Side-chain substitutions in a minibinder against a DUF4440 protein

A site built largely from β-strands asks a helical binder to fit a broad surface of mixed chemistry. On this target, a DUF4440 domain-containing protein from Flavobacteriales, aromatic and aliphatic side chains lie alongside acidic and hydroxyl groups, with loops at the margins. A binder has to cover nonpolar surface without taking water away from polar groups that then find no other partner.

Target sequence: MQKPTMQVWTDAWKKADPEVFKNVYAENGLIFPPNKPVVVGKENILDFMKGGLGKVDVFFEADSLELSENLAFEYGVFKDVEAESGKVMGEGKYSVTWILENSVWKILCHSWEMPVKL

Starting minibinder, 74 residues long: MSKEGAEKRIEGIQKLKEEVHGEEEKGNKKLIAAFDEVFDSQNEELMKELFGGPSKKAIGMKEQINKVRAAAKQ

Here is the predicted structure of the unmutated complex.
Amino acid sequence: MQKPTMQVWTDAWKKADPEVFKNVYAENGLIFPPNKPVVVGKENILDFMKGGLGKVDVFFEADSLELSENLAFEYGVFKDVEAESGKVMGEGKYSVTWILENSVWKILCHSWEMPVKL
Amino acid sequence: MSKEGAEKRIEGIQKLKEEVHGEEEKGNKKLIAAFDEVFDSQNEELMKELFGGPSKKAIGMKEQINKVRAAAKQ
């Protein structure tokens, strides 16, 4: 069984195709943006995120991945990088809950925070 | 965030937890424990902001917080 990877998210974000990006998420997927209400459903997630699609590269490094038959849970750190300059525009911690939806790993929940460490 | 926003976030976490726990017979118990530790901590933070105290439902989150505090003293 193939394990999920946030590289799928990174690639979809860079491609900046709204249909490709929203389909990284499960039909009833959730995001928990920093200090904002939950956003429910892949269409609403796309609406929340589409203005930023592909504007920076986003890289994830998983510190932990727990995998089961139909679920996976990972957490780690991420960085937003301006592609032209290589400047780190943001960084923080994330978690992702994956679910198998029609035999494809989809994001059920994507939560992140951006603690500023100067 | 507003009180209404925080309440909706707590509700979202509870619904997500129910779905993840519903996979218990199919799932990795270690996965569920790791999930609970992360999201119980979020609930505790939100309940503290809303009501000035920790959530009693966030026991696993409390242990995780204690680990972070112990590391910060080193």

The binder met the site mainly through its first two helices. Each round made one substitution in the parent, the best design up to that point. All structures were generated by computation, and the effects on binding were predicted from them rather than measured.

Round 1. Lys30Glu weakened the modelled interaction. In the parent, this helix 2 lysine lay against target Glu66 and formed a salt bridge with it. The variant could not be placed reliably on the target, so its contacts were unknown, but exchanging an attractive charge pair for two neighbouring carboxylates was a likely cause. The starting design remained the parent.

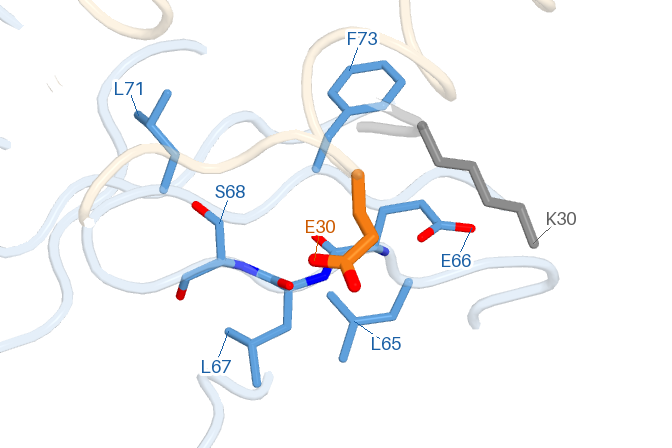
Lys30Glu laid onto the parent's pose, with the old side chain in gray, the new one in orange, and target residues including Glu66, Leu67 and Phe73 in blue. Throughout, dashed lines are the polar contacts of just the one model drawn; some don't hold up in repeat predictions, and the text doesn't count them.

Round 2. With Gly12Ala, the modelled interaction became much stronger. The glycine in helix 1 had only grazed target Leu30 and Phe32, whereas alanine packed against target Phe32 and Val38. Elsewhere, binder Met1 gained a backbone hydrogen bond to target Asn35, and binder Glu24 gained a hydrogen bond to target Ser68. The added methyl group probably filled a small nonpolar gap, and alanine's preference for helices may also have steadied this segment. The variant became the parent.

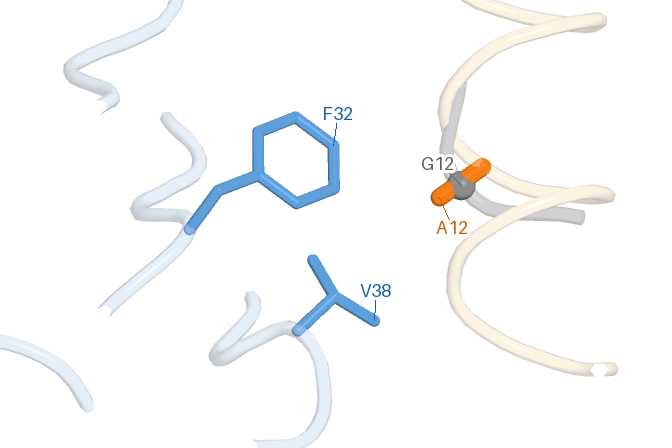
Gly12Ala beside target Phe32 and Val38.

Round 3. Glu23Lys strengthened the modelled interaction. The helix 1 glutamate had rested on target Leu71, while the lysine made only glancing contact with target Leu71 and Ile99, so packing did not explain the gain. One possibility was that a positive charge suited a region that included target Glu66 and several binder glutamates, although no new salt bridge appeared. Lys23 was carried forward with Ala12.

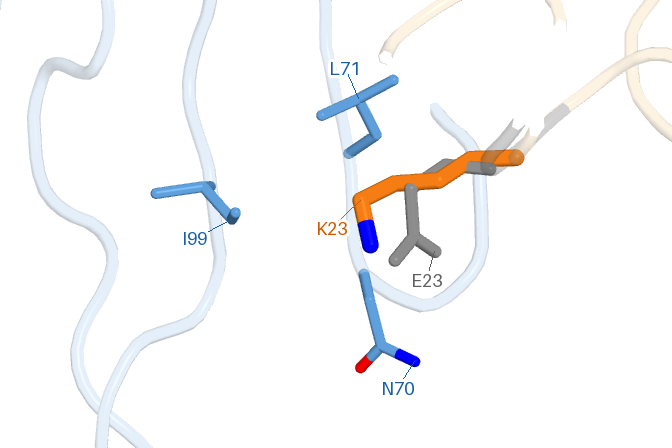
Glu23Lys with target Asn70, Leu71 and Ile99.

Round 4. Leu31Ile left the modelled interaction much weaker. From helix 2, leucine had reached target Glu66, Leu71, Ala72 and Phe73. Isoleucine kept target Glu66 and Leu71 but exchanged Ala72 and Phe73 for Leu67 and Ser68, and the backbone hydrogen bond from binder Met1 to target Asn35 disappeared. Because the two side chains are isomers, shape was the likely difficulty: isoleucine branches closer to the backbone and apparently could not extend toward the aromatic ring. Leucine was retained.

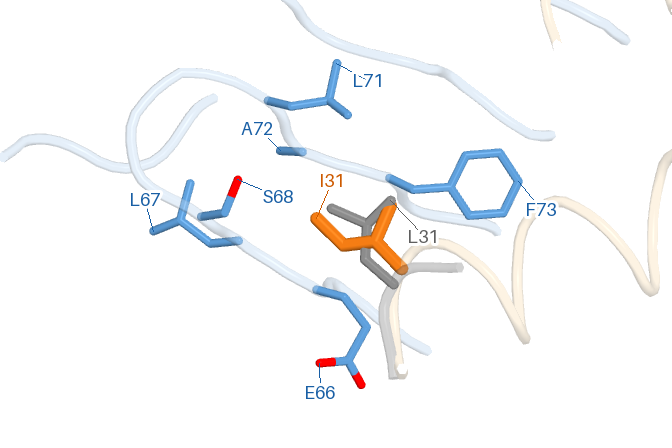
Leu31Ile among target Glu66, Leu67, Ser68, Leu71, Ala72 and Phe73.

Round 5. The modelled interaction weakened sharply with Leu16Gln. This helix 1 leucine had packed against target Leu108 and Cys109, and no dependable bound arrangement emerged for the glutamine variant. An amide needs hydrogen-bond partners when it leaves water, and this largely nonpolar patch of strand probably offered few. The substitution was dropped.

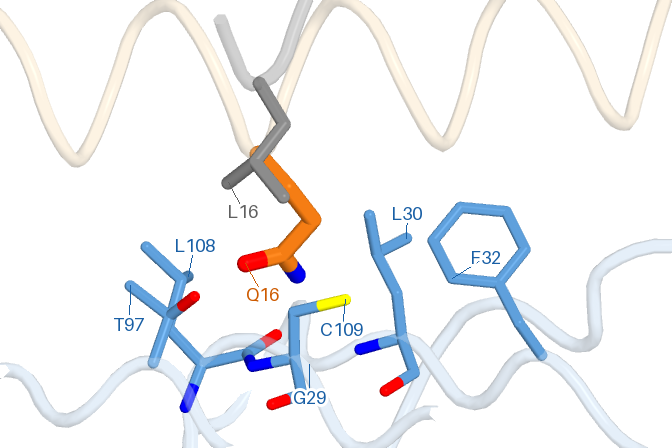
Leu16Gln superimposed on the parent's pose, near target Leu30, Phe32, Leu108 and Cys109.

Round 6. Met1Trp gave a weaker modelled interaction. At the binder's N-terminus, methionine had lain along target loop residues Asn35, Lys36 and Pro37, with a backbone hydrogen bond to Asn35. Tryptophan still touched target Asn35 and Lys36 but lost both the proline contact and the hydrogen bond. The rigid indole seemed less able to follow the loop than a slender, flexible chain, and the parent kept methionine.

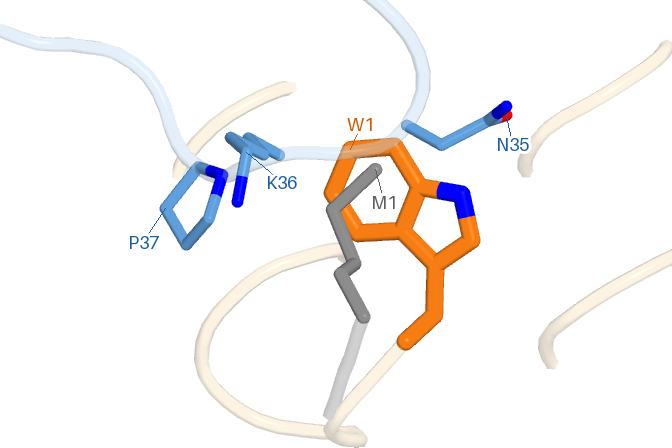
Met1Trp next to target Asn35, Lys36 and Pro37.

Round 7. After Asn28Gln, the modelled interaction was far weaker. The asparagine, in the loop between helices 1 and 2, had hydrogen-bonded to target Glu66 and to the backbone of target Leu67. The variant's position on the target was uncertain. Glutamine carries the same amide one methylene farther out, which suggested that these bonds depended on exact reach as well as on the functional group. Asn28 stayed.

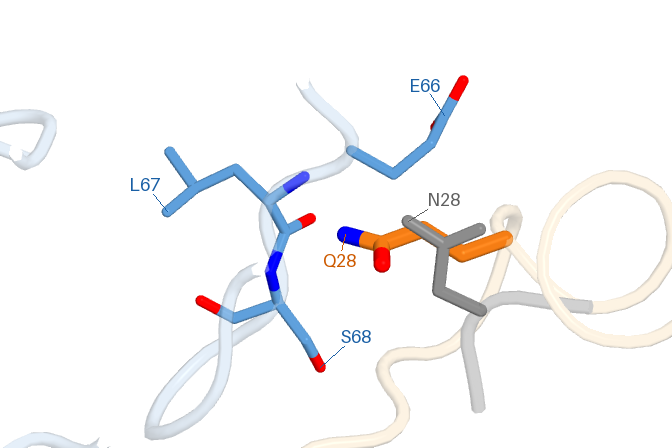
Asn28Gln placed on the parent's pose, with target Glu66, Leu67 and Ser68.

Round 8. Leu31Glu greatly weakened the modelled interaction. Where the helix 2 leucine had nestled among target Glu66, Leu71, Ala72 and Phe73, the glutamate variant yielded no trustworthy complex. A carboxylate there would presumably lose hydration against the nonpolar side chains while being repelled by target Glu66. Together with round 4, this pointed to a need for both nonpolar character and a particular shape. The parent was unchanged.

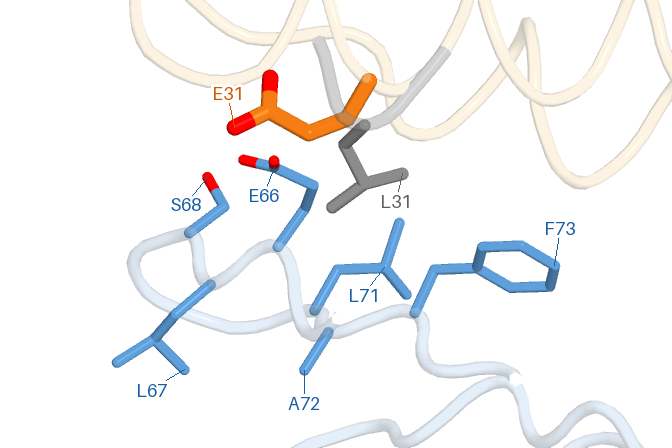
Leu31Glu overlaid on the parent's pose, near target Glu66, Leu71, Ala72 and Phe73.

Round 9. Val20Ile made the modelled interaction weaker. Both residues at this helix 1 position packed against target Leu71, so the contacts offered no clear explanation. The extra carbon found no new partner and may have crowded a space that valine already filled. Valine was kept.

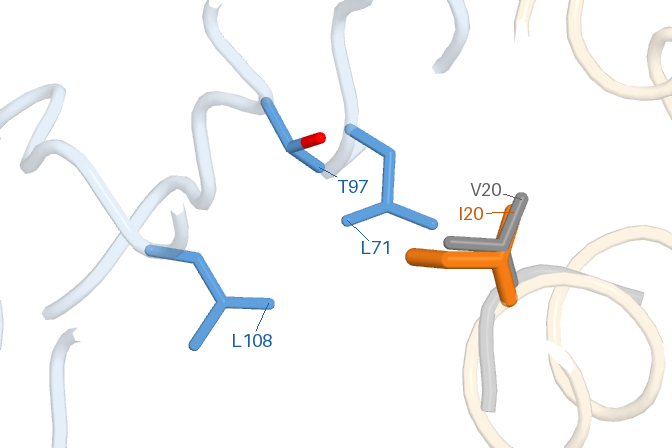
Val20Ile with target Leu71, Thr97 and Leu108.

Round 10. A much weaker modelled interaction followed Arg9Met. The helix 1 arginine had lain against target Phe32 while hydrogen-bonding to the backbone of target Pro33 and Lys36. No reliable placement was obtained with methionine. Its side chain can mimic the nonpolar stem of arginine but cannot donate hydrogen bonds, so the hold on the target loop was probably lost. The variant was set aside.

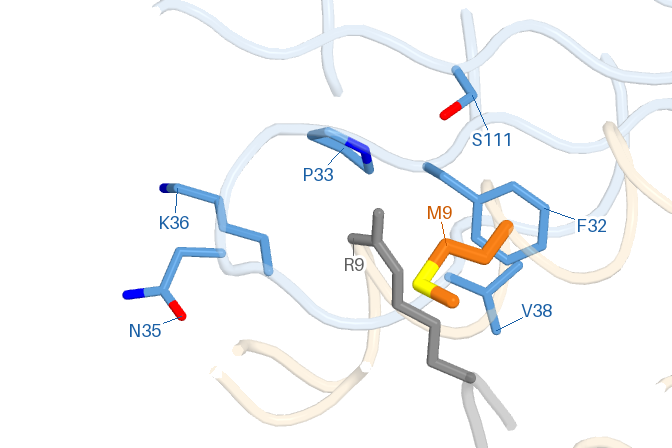
Arg9Met laid onto the parent's pose, near target Phe32, Pro33, Asn35 and Lys36.

Round 11. Glu19Lys left the modelled interaction essentially unchanged. Glutamate on helix 1 had only brushed target Ile99 and Leu108. Lysine settled against target Leu108, while binder Met1 lost its contact with target Pro37. These small changes may have offset each other, and the tolerance of a charge reversal suggested that the sign of the charge mattered little here. Lysine was not adopted.

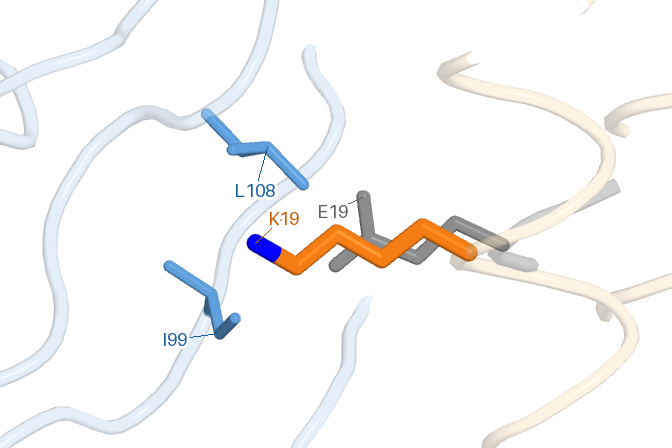
Glu19Lys beside target Ile99 and Leu108.

Round 12. The modelled interaction grew stronger with Glu19Tyr. The glutamate's marginal contacts with target Ile99 and Leu108 gave way to close packing against both. A broad aromatic ring probably covered this aliphatic patch more fully than either glutamate or the lysine of round 11, which had packed only against target Leu108. Tyr19 joined Ala12 and Lys23 in the parent.

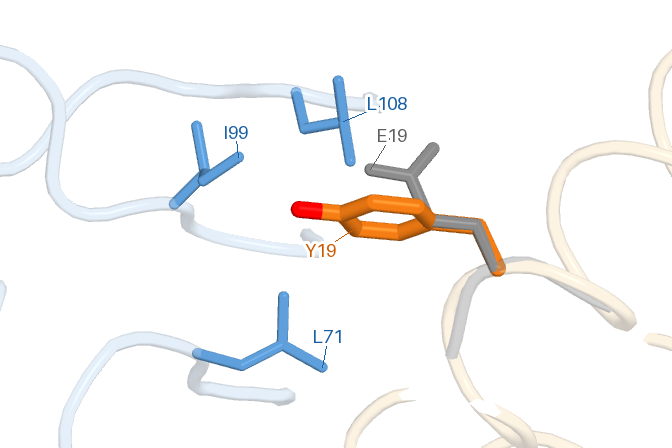
Glu19Tyr with target Leu71, Ile99 and Leu108.

Round 13. Ile13Leu weakened the modelled interaction. Either side chain on helix 1 contacted target Phe32, but the variant lacked the hydrogen bond between binder Asn28 and target Glu66. The change in branching may have shifted the helix enough to disturb that distant bond, although the local contacts did not show how. Isoleucine remained in place.

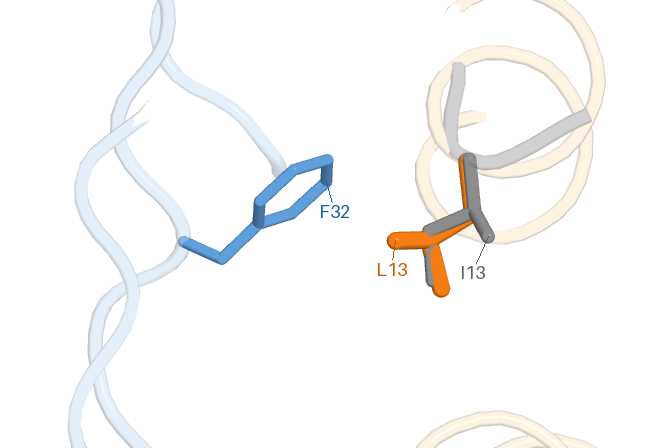
Ile13Leu next to target Phe32.

Round 14. With Arg9Ile, the modelled interaction became far weaker. Arginine had again supplied packing against target Phe32 and hydrogen bonds to the backbone of target Pro33 and Lys36, and the variant had no well-defined bound position. Isoleucine, like methionine, has no side-chain donor, which supported the inference that nonpolar contact alone was insufficient at this helix 1 position. Arg9 was retained.

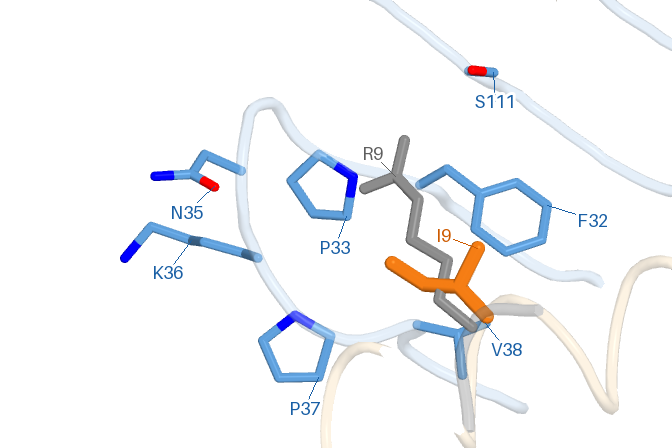
Arg9Ile superimposed on the parent's pose, near target Phe32, Pro33, Lys36 and Val38.

Round 15. Phe35Asn produced a weaker modelled interaction. Asparagine on helix 2 still touched target Phe73, as phenylalanine had, but binder Tyr19 lost its packing against target Ile99 and binder Asn28 lost its hydrogen bond to target Glu66. A small polar amide was probably a poor replacement for ring-to-ring contact, and the losses elsewhere suggested that the binder sat differently. The substitution was not carried forward.

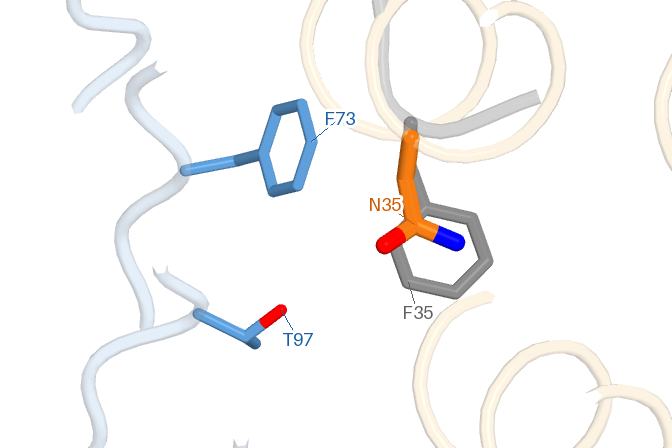
Phe35Asn with target Phe73 and Thr97.

Round 16. Arg9Met, now made in the parent carrying Tyr19, again weakened the modelled interaction greatly. Without the arginine that had linked target Phe32 to the backbone of target Pro33 and Lys36, the binder could not be positioned with confidence. The added packing farther along helix 1 evidently did not compensate, and the parent stood.

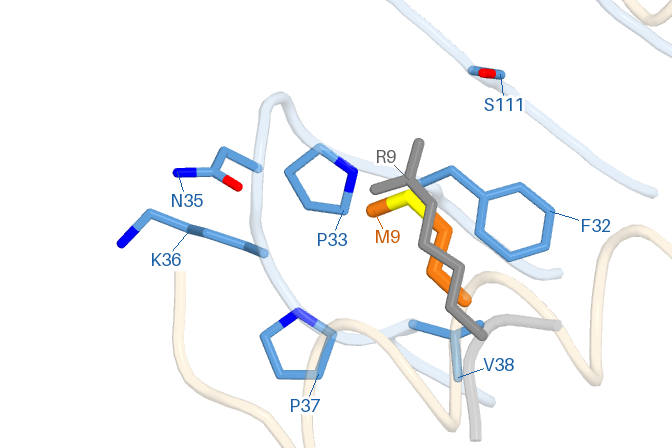
Arg9Met overlaid on the parent's pose, near target Phe32, Pro33, Lys36 and Pro37.

Round 17. Leu31Glu was also repeated in the Tyr19 parent, and the modelled interaction was once more much weaker. Leucine's contacts with target Glu66, Leu71, Ala72 and Phe73 gave way to an uncertain complex. As in round 8, the likely cost was placing a negative charge against nonpolar surface and beside another acid. Leu31 was kept.

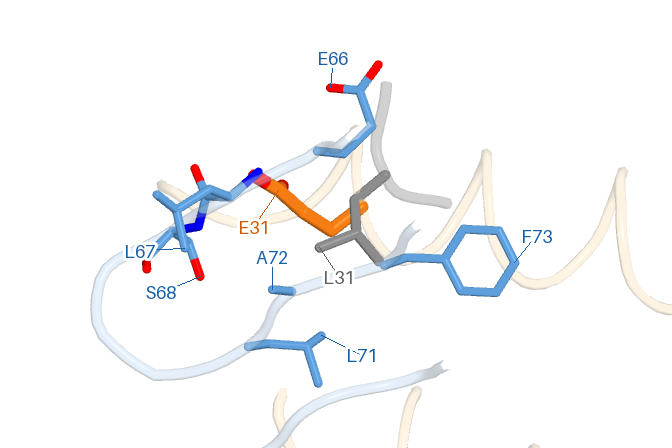
Leu31Glu among target Glu66, Leu67, Ser68, Leu71, Ala72 and Phe73.

Round 18. Val38Asn made the modelled interaction far weaker. The binder's helix 2 valine had packed against the rings of target Phe73 and Tyr75, whereas the asparagine variant gave no convincing bound structure. The two residues are similar in size, so polarity was the more likely problem, perhaps compounded by asparagine's low helix propensity. The variant was discarded.

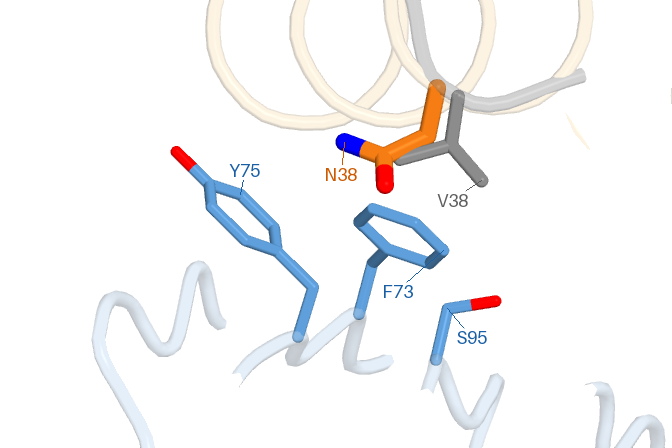
Binder Val38Asn with target Phe73, Tyr75 and Ser95.

Round 19. The modelled interaction held about steady with Ala34Ser. Serine on helix 2 preserved alanine's contact with target Phe73, although binder Tyr19 no longer packed against target Ile99. The position seemed to accommodate a hydroxyl group on a small side chain, without any clear benefit. The parent kept alanine.

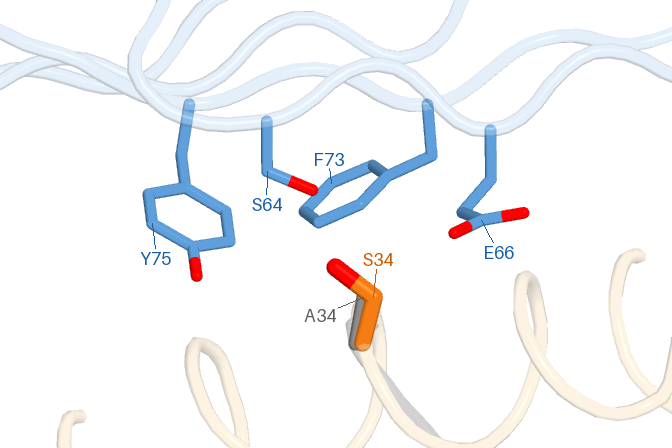
Ala34Ser near target Ser64, Glu66, Phe73 and Tyr75.

The best design overall was the round 12 variant, Gly12Ala/Glu19Tyr/Glu23Lys, with all three substitutions in helix 1. Its modelled interaction was much stronger than that of the starting design, and its interface was predicted with confidence.

Final sequence: MSKEGAEKRIEAIQKLKEYVHGKEEKGNKKLIAAFDEVFDSQNEELMKELFGGPSKKAIGMKEQINKVRAAAKQ

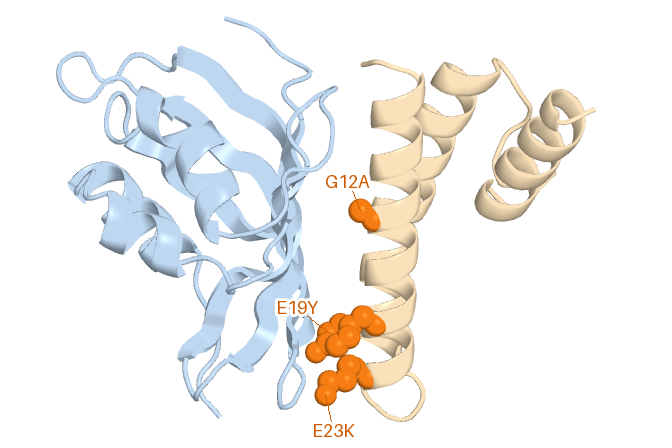
The whole final complex, with the target in pale blue, the binder in pale orange and the side chains that differ from the start as orange spheres.

Taken together, the predictions favored closely fitted nonpolar side chains over the target's strands. On binder helix 1, these were Ala12 and Ile13 against target Phe32, Leu16 against target Leu108 and Cys109, Val20 against target Leu71, and an aromatic Tyr19 across target Ile99 and Leu108. On binder helix 2, Leu31, Phe35 and Val38 gathered around target Phe73, where position 34 accepted either alanine or serine. Binder Phe39 and Gln42 also contacted the target but were never varied.

Around that core, the predictions favored polar groups with suitable reach and charge: binder Arg9 for the backbone of target Pro33 and Lys36, binder Asn28 for target Glu66 and Leu67, and lysine over glutamate at binder positions 23 and 30. A flexible methionine at position 1 suited the target loop better than tryptophan. The changes predicted to be worth avoiding were amides or acids at the hydrophobic positions 16, 31, 35 and 38, and nonpolar replacements for Arg9. Even conservative exchanges at binder positions 13, 20, 28 and 31 weakened the modelled interaction, suggesting that this surface selects for side-chain length and branching as well as for chemical class.